# Fitting a nanobody to an ArsR-type helix-turn-helix protein

A glycine sits at the heart of this site, just past the end of a helix, with no side chain to cover its backbone. Leucines flank it, and a proline-rich loop runs nearby. The target is an HTH ArsR-type domain-containing protein from Thermanaerothrix, possibly just one domain of it, and the binder is a 118-residue nanobody.

Target sequence: MNENSAFTDPYDSLAALFRALSHPARLAILEVLREGEACVCHIETLLGLRQAYVSQQLMLLRQSRLVSMRRQGWNVFYYISDPRVFEVLDQARAMLPAPLPPLPRTPASQCTCPKCRIAPQMQ

Starting nanobody: QVQLVESGGGLVRPGGSLRLSCAASGSISRFNSMGWYRQAPGKQRELVARINNYGGTYYADSVKGRFTISRDNAKNAVYLQMNSLKPEDTAVYYCNALRISDSLYNYWGQGTQVTVSS

This is the structural model for those sequences.
């Protein structure tokens, strides 16, 4: 029964959360999403990571319930499910000898990628 | 180990132009994304423009239509052409480069001052 595995290792859930966070690309993606939602093409433009790779990382973040998505027409927008993740990350950053760089925070309305500019989408 | 050195800052009158350069000590083709940030006294550092390794660009609303970011892999440099400068563009401008692989590498330059004043 699956309930026994949850009780036999009470730290498994916490460890899974930290495994989801312990990847440079996923940390960078979370920073892009900190103040708003973004589509894959925004994240690709800002981070220079290919869309297929970004989509794979977003799928992993969704599986961990750190990121959610919504559809609007042909576009899919990703956003933070639980903003408390940043309280954890910000405290972890305070332990580092040097601060991480501020990553771009892009409102969805500023998407300039060709796919988004062609779609019938406001802003 | 990569060093970024900004240049091209200075004093310019409103409406003028400047071109900032960011020279890298290593090949810029290995970075996923490079860009320009600025910080005015008493304010937080803010994004101005970014360019990724395949030419995609992003601009802050406050600079769209006035600033152009470009990169030249052969010269190992990223540029910010700043036209129609306004007093509110006065800030220290910093170059940033990110490489995201099995590790995240983040490099900042030391900044170059841009002052737009009569």
């Amino acid at each position: 029964m699956n309930e026994n595995s949850a009780f036999t290792d009470p730290y498994d859930s916490l460890a899974a959360l930290f495994r989801a966070l312990s990847h440079p690309a996923r940390l960078a993606i979370l920073e892009v999403l900190r103040e708003g939602e973004a589509c894959v093409c925004h994240i690709e433009t800002l981070l220079g990571l290919r869309q297929a790779y970004v989509s794979q990382q977003l799928m992993l973040l969704r599986q961990s319930r750190l990121v959610s998505m919504r559809r609007q027409g042909w576009n899919v927008f990703y956003y933070i499910s639980d903003p408390r993740v940043f309280e954890v990350l910000d405290q972890a950053r305070a332990m580092l000898p040097a601060p991480l760089p501020p990553l771009p925070r892009t409102p969805a309305s500023q998407c300039t990628c060709p796919k988004c500019r062609i779609a019938p989408q406001m802003q | 180990q990569v060093q970024l050195v900004e240049s091209g800052g200075g004093l310019v009158r409103p409406g003028g132009s400047l071109r900032l350069s960011c020279a890298a000590s290593g090949s810029i083709s290995r970075f996923n994304s490079m860009g320009w940030y600025r910080q005015a006294p008493g304010k937080q550092r803010e994004l101005v423009a970014r360019i990724n390794n395949y030419g995609g660009t992003y601009y802050a609303d406050s600079v769209k239509g006035r600033f152009t970011i470009s990169r030249d892999n052969a010269k190992n440099a990223v540029y910010l052409q700043m036209n129609s400068l306004k007093p509110e563009d006065t800030a220290v401008y910093y170059c940033n480069a990110l490489r995201i692989s099995d590790s995240l590498y983040n490099y900042w330059g030391q900044g170059t001052q841009v002052t737009v004043s009569s």

Every structure and outcome here is computed, and none has been tested in the lab. A script picks substitutions and applies them to the incumbent, the best design so far. Substituted residues are always the nanobody's, numbered sequentially along the chain and not by an antibody scheme.

## Round 1: Leu98→Arg

Leu98, in CDR3, rests against target Leu47 and Leu103. Can arginine take its place?

Computed binding goes down sharply, and the model cannot place the nanobody reliably. Burying a charge between two leucines is probably too costly.

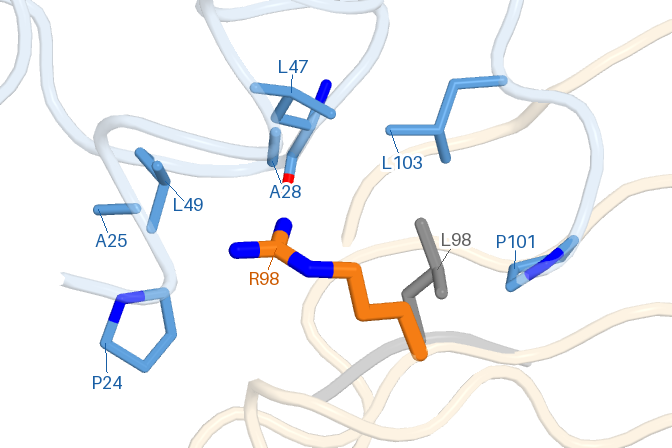
Leu98→Arg overlaid on the incumbent's pose near target Leu47 and Leu103, with the old side chain gray, the new one orange and target residues blue. Each close-up shows one of several predicted models, with close polar atoms joined by dashes; some don't hold up in repeat predictions, and the text doesn't count them.

## Round 2: Asn32→Gln + Leu98→Phe + Ser101→Gln + Asn106→Ala

Asn32, in CDR1, hydrogen-bonds to the backbone of target Gly48. In CDR3, Leu98 meets the two target leucines, Ser101 grazes Pro24 and Asn106 lies against Pro101. What happens when all four change?

The predicted effect is strongly negative, with no dependable binding arrangement. A longer amide or bulkier ring could misfit, but neither is isolated here.

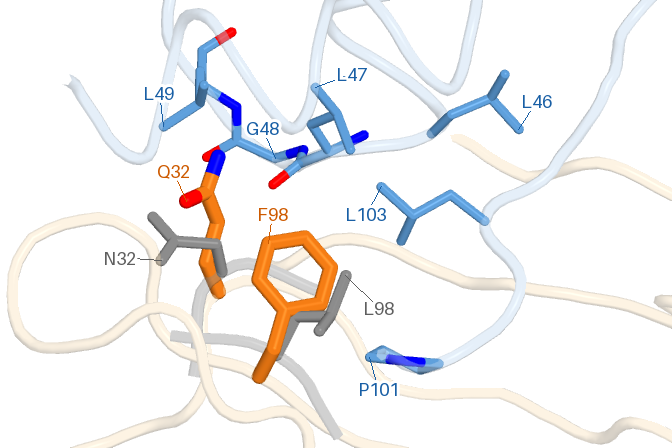
Leu98→Phe and Asn32→Gln overlaid on the incumbent's pose near target Leu47, Gly48 and Leu103.

## Round 3: Asn32→Met + Tyr54→His + Thr57→Arg + Ser101→Pro

Asn32 and CDR2's Tyr54 both contact target Gly48, while Thr57 and Ser101 only brush target Thr45 and Pro24. How does this combination fare?

Computed binding falls steeply, leaving the pose uncertain. Methionine cannot reproduce asparagine's side-chain hydrogen bond, one possible cause among several.

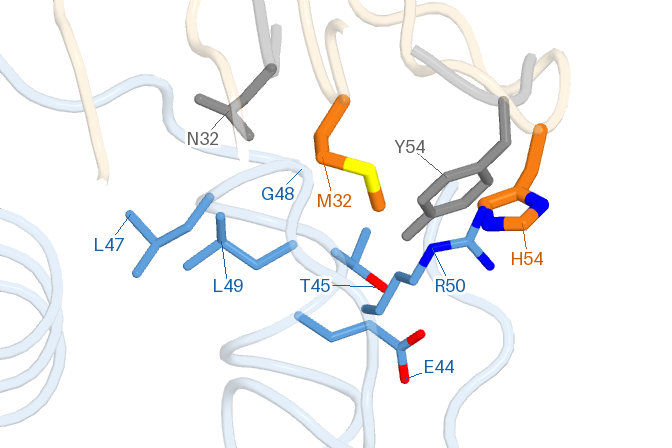
Asn32→Met and Tyr54→His around target Gly48, Leu49 and Arg50.

## Round 4: Leu98→Trp

Would a large aromatic suit Leu98's spot against target Leu47 and Leu103?

The predicted effect is heavily negative, and no trustworthy pose emerges. Tryptophan and arginine are both bigger than leucine, which suggests that space here is limited.

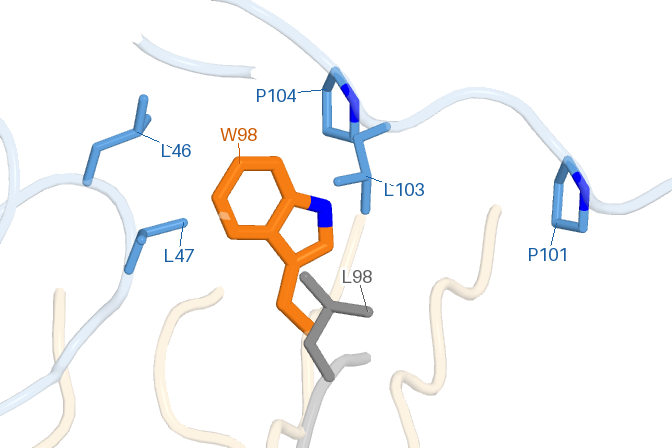
Leu98→Trp beside target Leu47, Leu103 and Pro104.

## Round 5: Asn53→Ile

Asn53, in CDR2, makes only glancing contact with target Gly48. Does a hydrophobic side chain matter here?

Computed binding goes up, and this variant becomes the incumbent. Ile53 is just as peripheral, and the only new pairing puts framework Lys64 near the like-charged target Arg117. The contacts do not explain the gain.

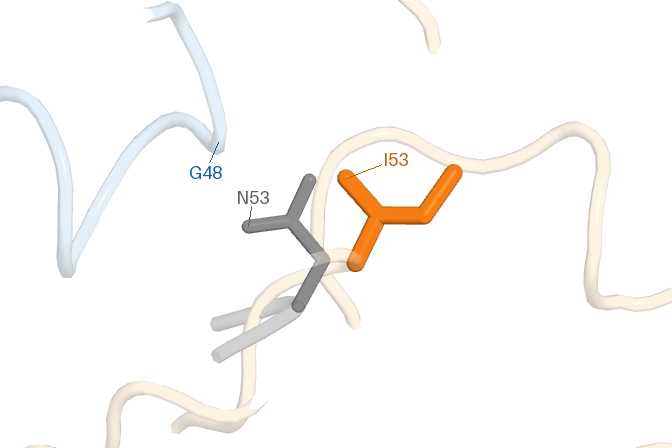
Asn53→Ile next to target Gly48.

## Round 6: Asn32→Thr

Asn32 sits against target Gly48 and bonds to its backbone. Can threonine do that job?

The predicted effect is negative. Thr32 still touches Gly48 but bonds to the backbone of target Leu47. Framework Tyr37 gains a backbone bond to target Arg105, and Lys64 moves away from target Arg117. Both look helpful, so the loss hints that asparagine's particular reach matters.

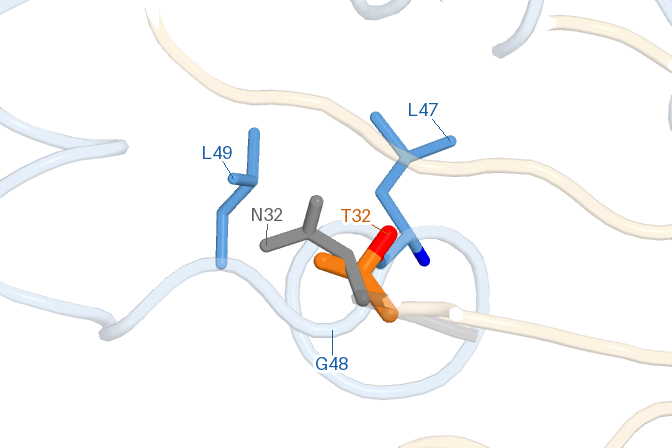
Asn32→Thr alongside target Leu47, Gly48 and Leu49.

## Round 7: Arg50→Ile + Tyr54→Arg + Gly56→Ser + Asp102→Arg

The nanobody's Arg50, in CDR2, bonds to the backbone of target Leu46 and leans on Leu46 and Pro104. Tyr54 covers target Gly48 and Arg50, while Gly56 and Asp102 skim target Thr45 and Pro24. What does replacing them do?

Computed binding goes up, and all four substitutions are carried forward. Ile50 keeps the packing without the hydrogen bond. Arg54 forms a salt bridge with target Glu44 and bonds to the backbones of Gly48 and Leu49, despite the like-charged target Arg50 nearby. Ser56 and Arg102 stay marginal, and CDR3 loses some packing on target Pro24 and Leu103. The new polar contacts are a plausible source of the gain, though no substitution is tested alone.

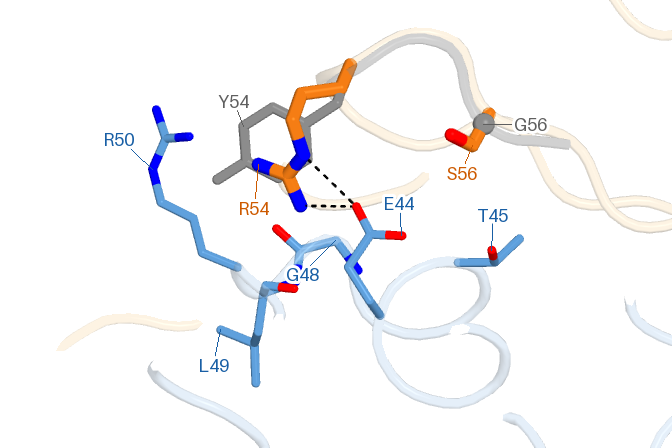
Tyr54→Arg and Gly56→Ser near target Glu44, Thr45, Gly48, Leu49 and Arg50.

## Round 8: Arg102→Ile

Arg102, in CDR3, hardly reaches target Pro24. Does its charge count?

Computed binding is essentially unchanged, so the incumbent stays. Ile102 is equally remote, although the nanobody's Leu104 regains contact with Pro24. This position probably lies too far out to matter much.

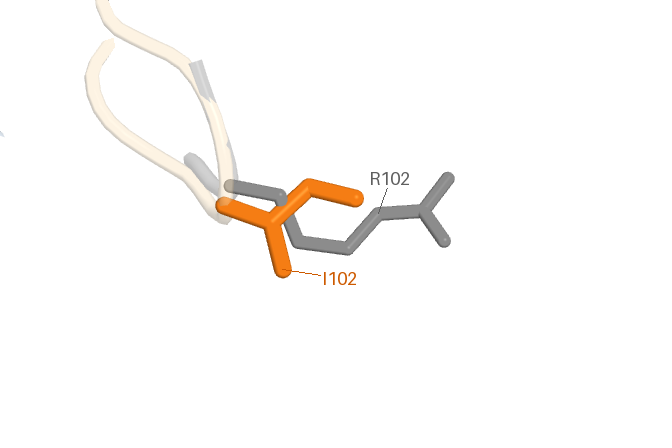
Arg102→Ile, with no target residue close enough to draw.

## Round 9: Ser33→Leu + Thr57→Gln + Tyr58→Ser + Leu98→Trp

Ser33 bonds to the backbone of target Leu46, and Thr57 grazes Thr45. Tyr58, in CDR2, lies on target His42 and Leu46, and Leu98 now meets Leu103 and Pro104. Can these four be exchanged together?

The predicted effect is severely negative, with no convincing docked pose. Trp98 was already damaging alone, and losing Ser33's hydroxyl and Tyr58's ring may add to that.

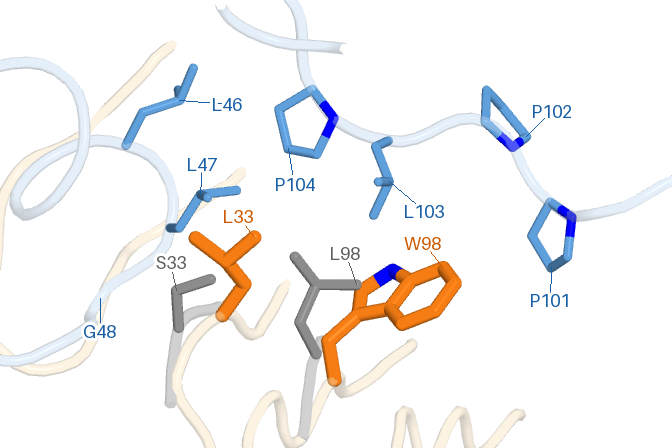
Ser33→Leu and Leu98→Trp among target Leu46, Leu47, Leu103 and Pro104.

## Round 10: Met34→Val + Ile50→Arg + Ser56→Gly + Ser101→Gly

Ile50 touches target Leu46 and Pro104, Ser56 brushes Glu44 and Thr45, and Met34 and Ser101 have no consistent partner. What follows when positions 50 and 56 revert and the other two shrink?

Computed binding goes down. The nanobody's Arg50 recovers its bond to the target Leu46 backbone but loses Pro104, while the other three make little or no contact. Isoleucine may suit this nonpolar spot better, though the accompanying changes leave that open.

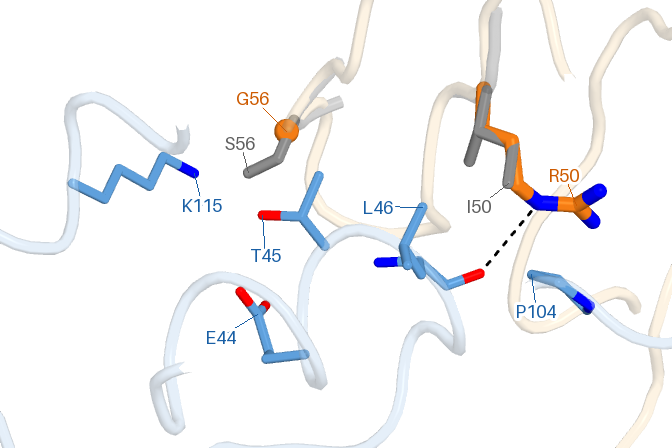
Ile50→Arg and Ser56→Gly near target Thr45, Leu46 and Pro104.

## Round 11: Tyr58→Ser

Tyr58 lays its ring on target His42 and Leu46. Is a hydroxyl alone enough?

Computed binding drops a long way. Ser58 only skims the target, Ile50 loses target Pro104, and Leu98 loses target Leu103. The ring seems both to cover surface and to steady the wider interface.

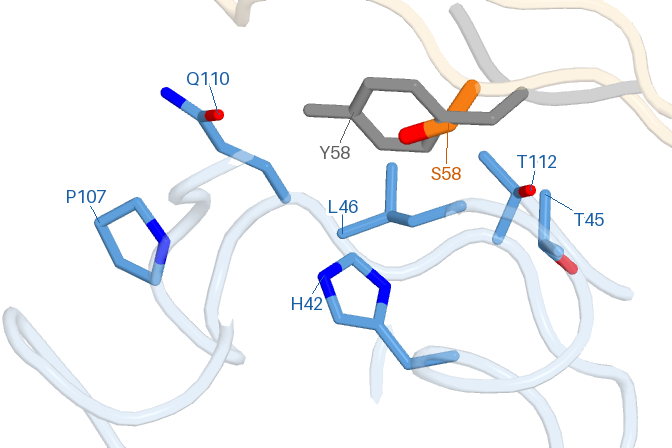
Tyr58→Ser facing target His42, Thr45 and Leu46.

## Round 12: Ile50→Asp

Ile50 nestles against target Leu46 and Pro104. How does an acid fare there?

The predicted effect is strongly negative, and the model settles on no reliable pose. Aspartate probably buries its charge against nonpolar groups, whereas arginine has a long hydrocarbon stem for packing and can donate a bond to the backbone.

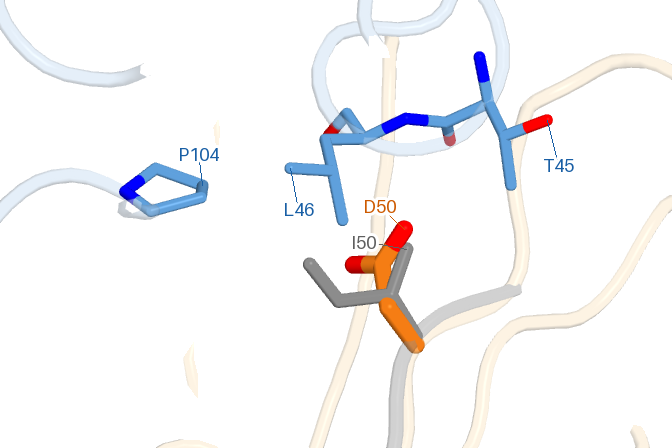
Ile50→Asp overlaid on the incumbent's pose near target Thr45, Leu46 and Pro104.

## Round 13: Arg54→Tyr + Leu98→Phe + Ser101→His + Asn106→Gln

Arg54 pairs with target Glu44 and the Gly48–Leu49 backbone. Leu98 contacts target Leu103 and Pro104, Asn106 bonds to the Pro101–Pro102 backbone, and Ser101 has no steady partner. What do three rings and a longer amide bring?

Computed binding goes down substantially. Tyr54 packs against the target but makes none of arginine's polar bonds. Phe98 trades target Leu103 for Leu47, which Ile100 loses. Gln106 keeps the backbone bonds, and His101 finds no partner. Positions 54 and 98 are the likeliest causes.

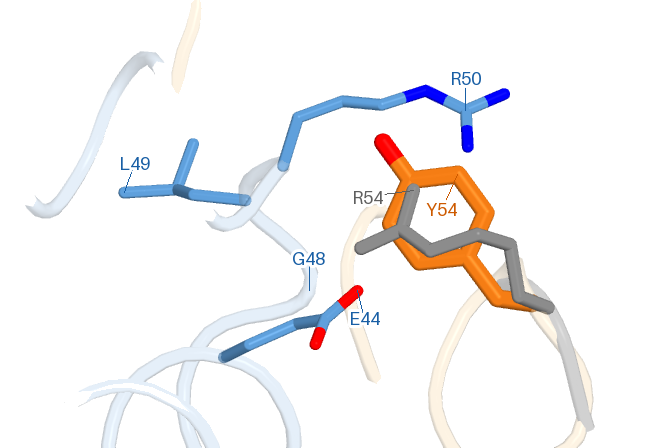
Arg54→Tyr beside target Glu44, Gly48, Leu49 and Arg50.

## Round 14: Tyr58→Asn + Ile100→Glu + Leu104→Ile + Asn106→Asp

Tyr58 covers target His42 and Leu46. In CDR3, Ile100 contacts target Ala25, Leu47 and Leu49, Leu104 meets Leu103, and Asn106 bonds to the Pro101–Pro102 backbone. Will a more acidic surface fit?

The predicted effect is large and negative, and the pose becomes unreliable. Glutamate in a hydrophobic patch and the missing ring at 58 are both plausible reasons.

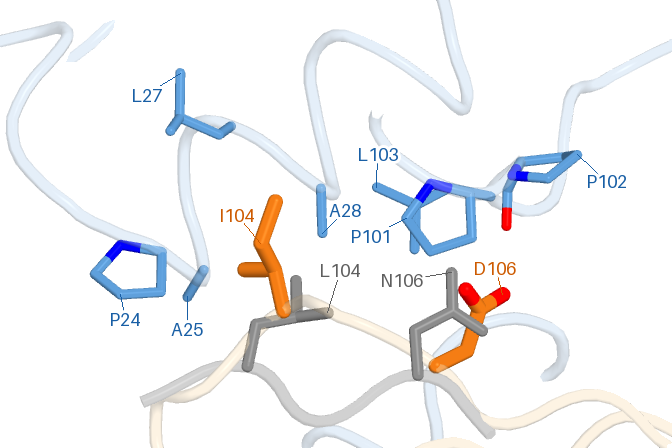
Leu104→Ile and Asn106→Asp overlaid on the incumbent's pose near target Pro101, Pro102 and Leu103.

## Round 15: Arg54→Tyr + Thr57→Ile + Tyr58→Ile + Leu104→Phe

Arg54 bridges to target Glu44, Thr57 grazes Thr45, Tyr58 rests on His42 and Leu46, and Leu104 touches Leu103. What about a more hydrophobic set?

Computed binding falls markedly. Ile57 gains a backbone bond to target Thr112, and Phe104 spreads onto Pro24 and Ala28. However, Tyr54 lacks the salt bridge, Ile58 misses target His42, and Leu98 loses target Leu103. The added contacts apparently cannot compensate.

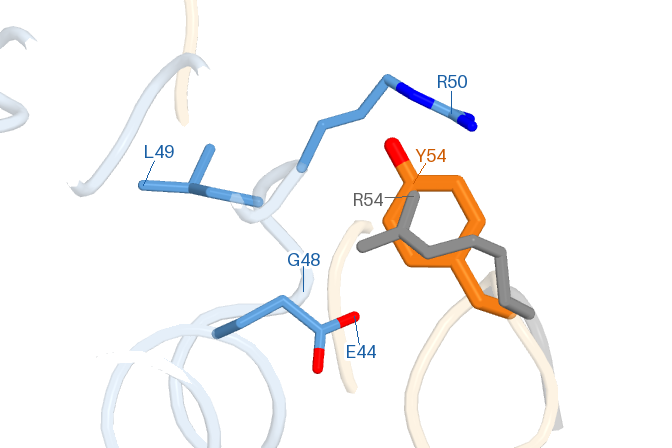
Arg54→Tyr shown with target Glu44, Gly48, Leu49 and Arg50.

## Round 16: Asn32→Asp + Ile50→Val + Ile100→Gln + Asn106→Gly

The two asparagines bond to the target backbone at Gly48 and Pro101–Pro102. Ile50 contacts target Leu46 and Pro104, and Ile100 contacts Ala25, Leu47 and Leu49. How much do these side chains matter?

The predicted effect is sharply negative, with no credible pose. Two hydrogen-bond donors disappear and two hydrophobic contacts probably weaken, so blame cannot be assigned.

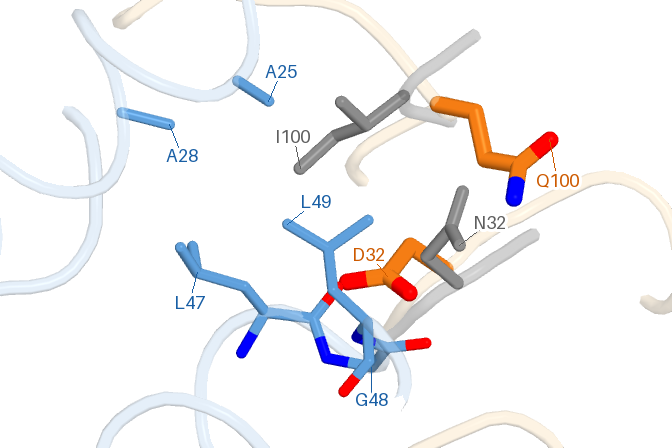
Ile100→Gln and Asn32→Asp overlaid on the incumbent's pose near target Ala25, Leu47, Gly48 and Leu49.

## Round 17: Asn52→Lys + Ser56→Pro + Tyr58→Asn + Leu104→Asn

Asn52, in CDR2, bonds to the backbone of target Glu44 and Thr45, which Ser56 brushes. Tyr58 lies on target His42 and Leu46, and Leu104 on Leu103. How does the interface respond?

Computed binding plunges, and the nanobody's placement is unresolved. Losing the tyrosine ring could be enough, though lysine may also be too long for position 52.

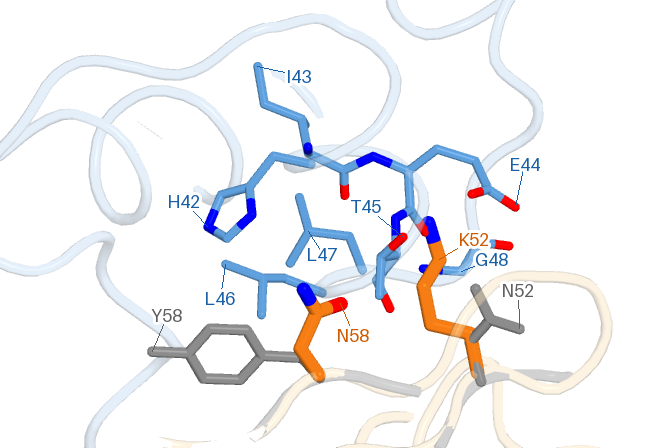
Asn52→Lys and Tyr58→Asn overlaid on the incumbent's pose near target His42, Glu44, Thr45 and Leu46.

## The best design

The round 7 variant is best overall, carrying Arg50→Ile + Asn53→Ile + Tyr54→Arg + Gly56→Ser + Asp102→Arg. Its computed binding is far above the starting design's, and its interface is predicted with confidence.

Final nanobody: QVQLVESGGGLVRPGGSLRLSCAASGSISRFNSMGWYRQAPGKQRELVAIINIRGSTYYADSVKGRFTISRDNAKNAVYLQMNSLKPEDTAVYYCNALRISRSLYNYWGQGTQVTVSS

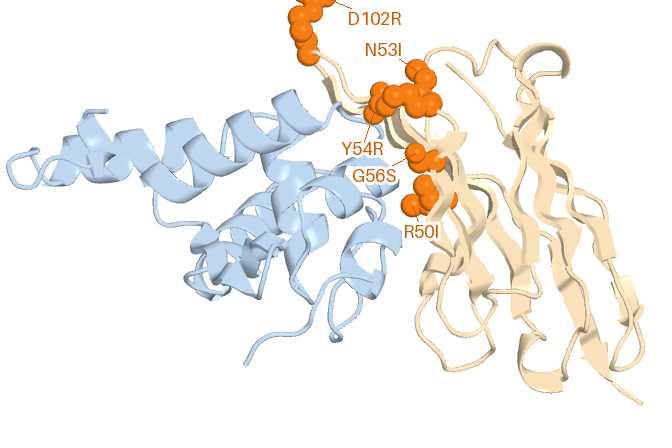
The final complex, with the target pale blue, the nanobody pale orange and side chains that differ from the start as orange spheres.

## What this target wants

Along the target's exposed backbone from Glu44 to Leu49, the predictions favor hydrogen-bonding side chains: the nanobody's Asn32, Ser33, Asn52 and Arg54, the last also pairing with target Glu44. On the proline-rich loop, Asn106 bonds to the backbone and framework Trp108 packs against it. Framework Asp61 adds a salt bridge to target Arg117.

On the nonpolar surfaces, they favor medium aliphatic side chains at nanobody positions 50, 98 and 100, and tyrosine at 58 over target His42 and Leu46. Ile53 helps for unclear reasons, and position 102 appears tolerant.

The predictions argue against extra bulk or charge at 98, aspartate at 50, serine at 58 and threonine at 32, each tested alone. Polar residues at 100 and a return to tyrosine at 54 also look unfavorable, though they appear only in combinations.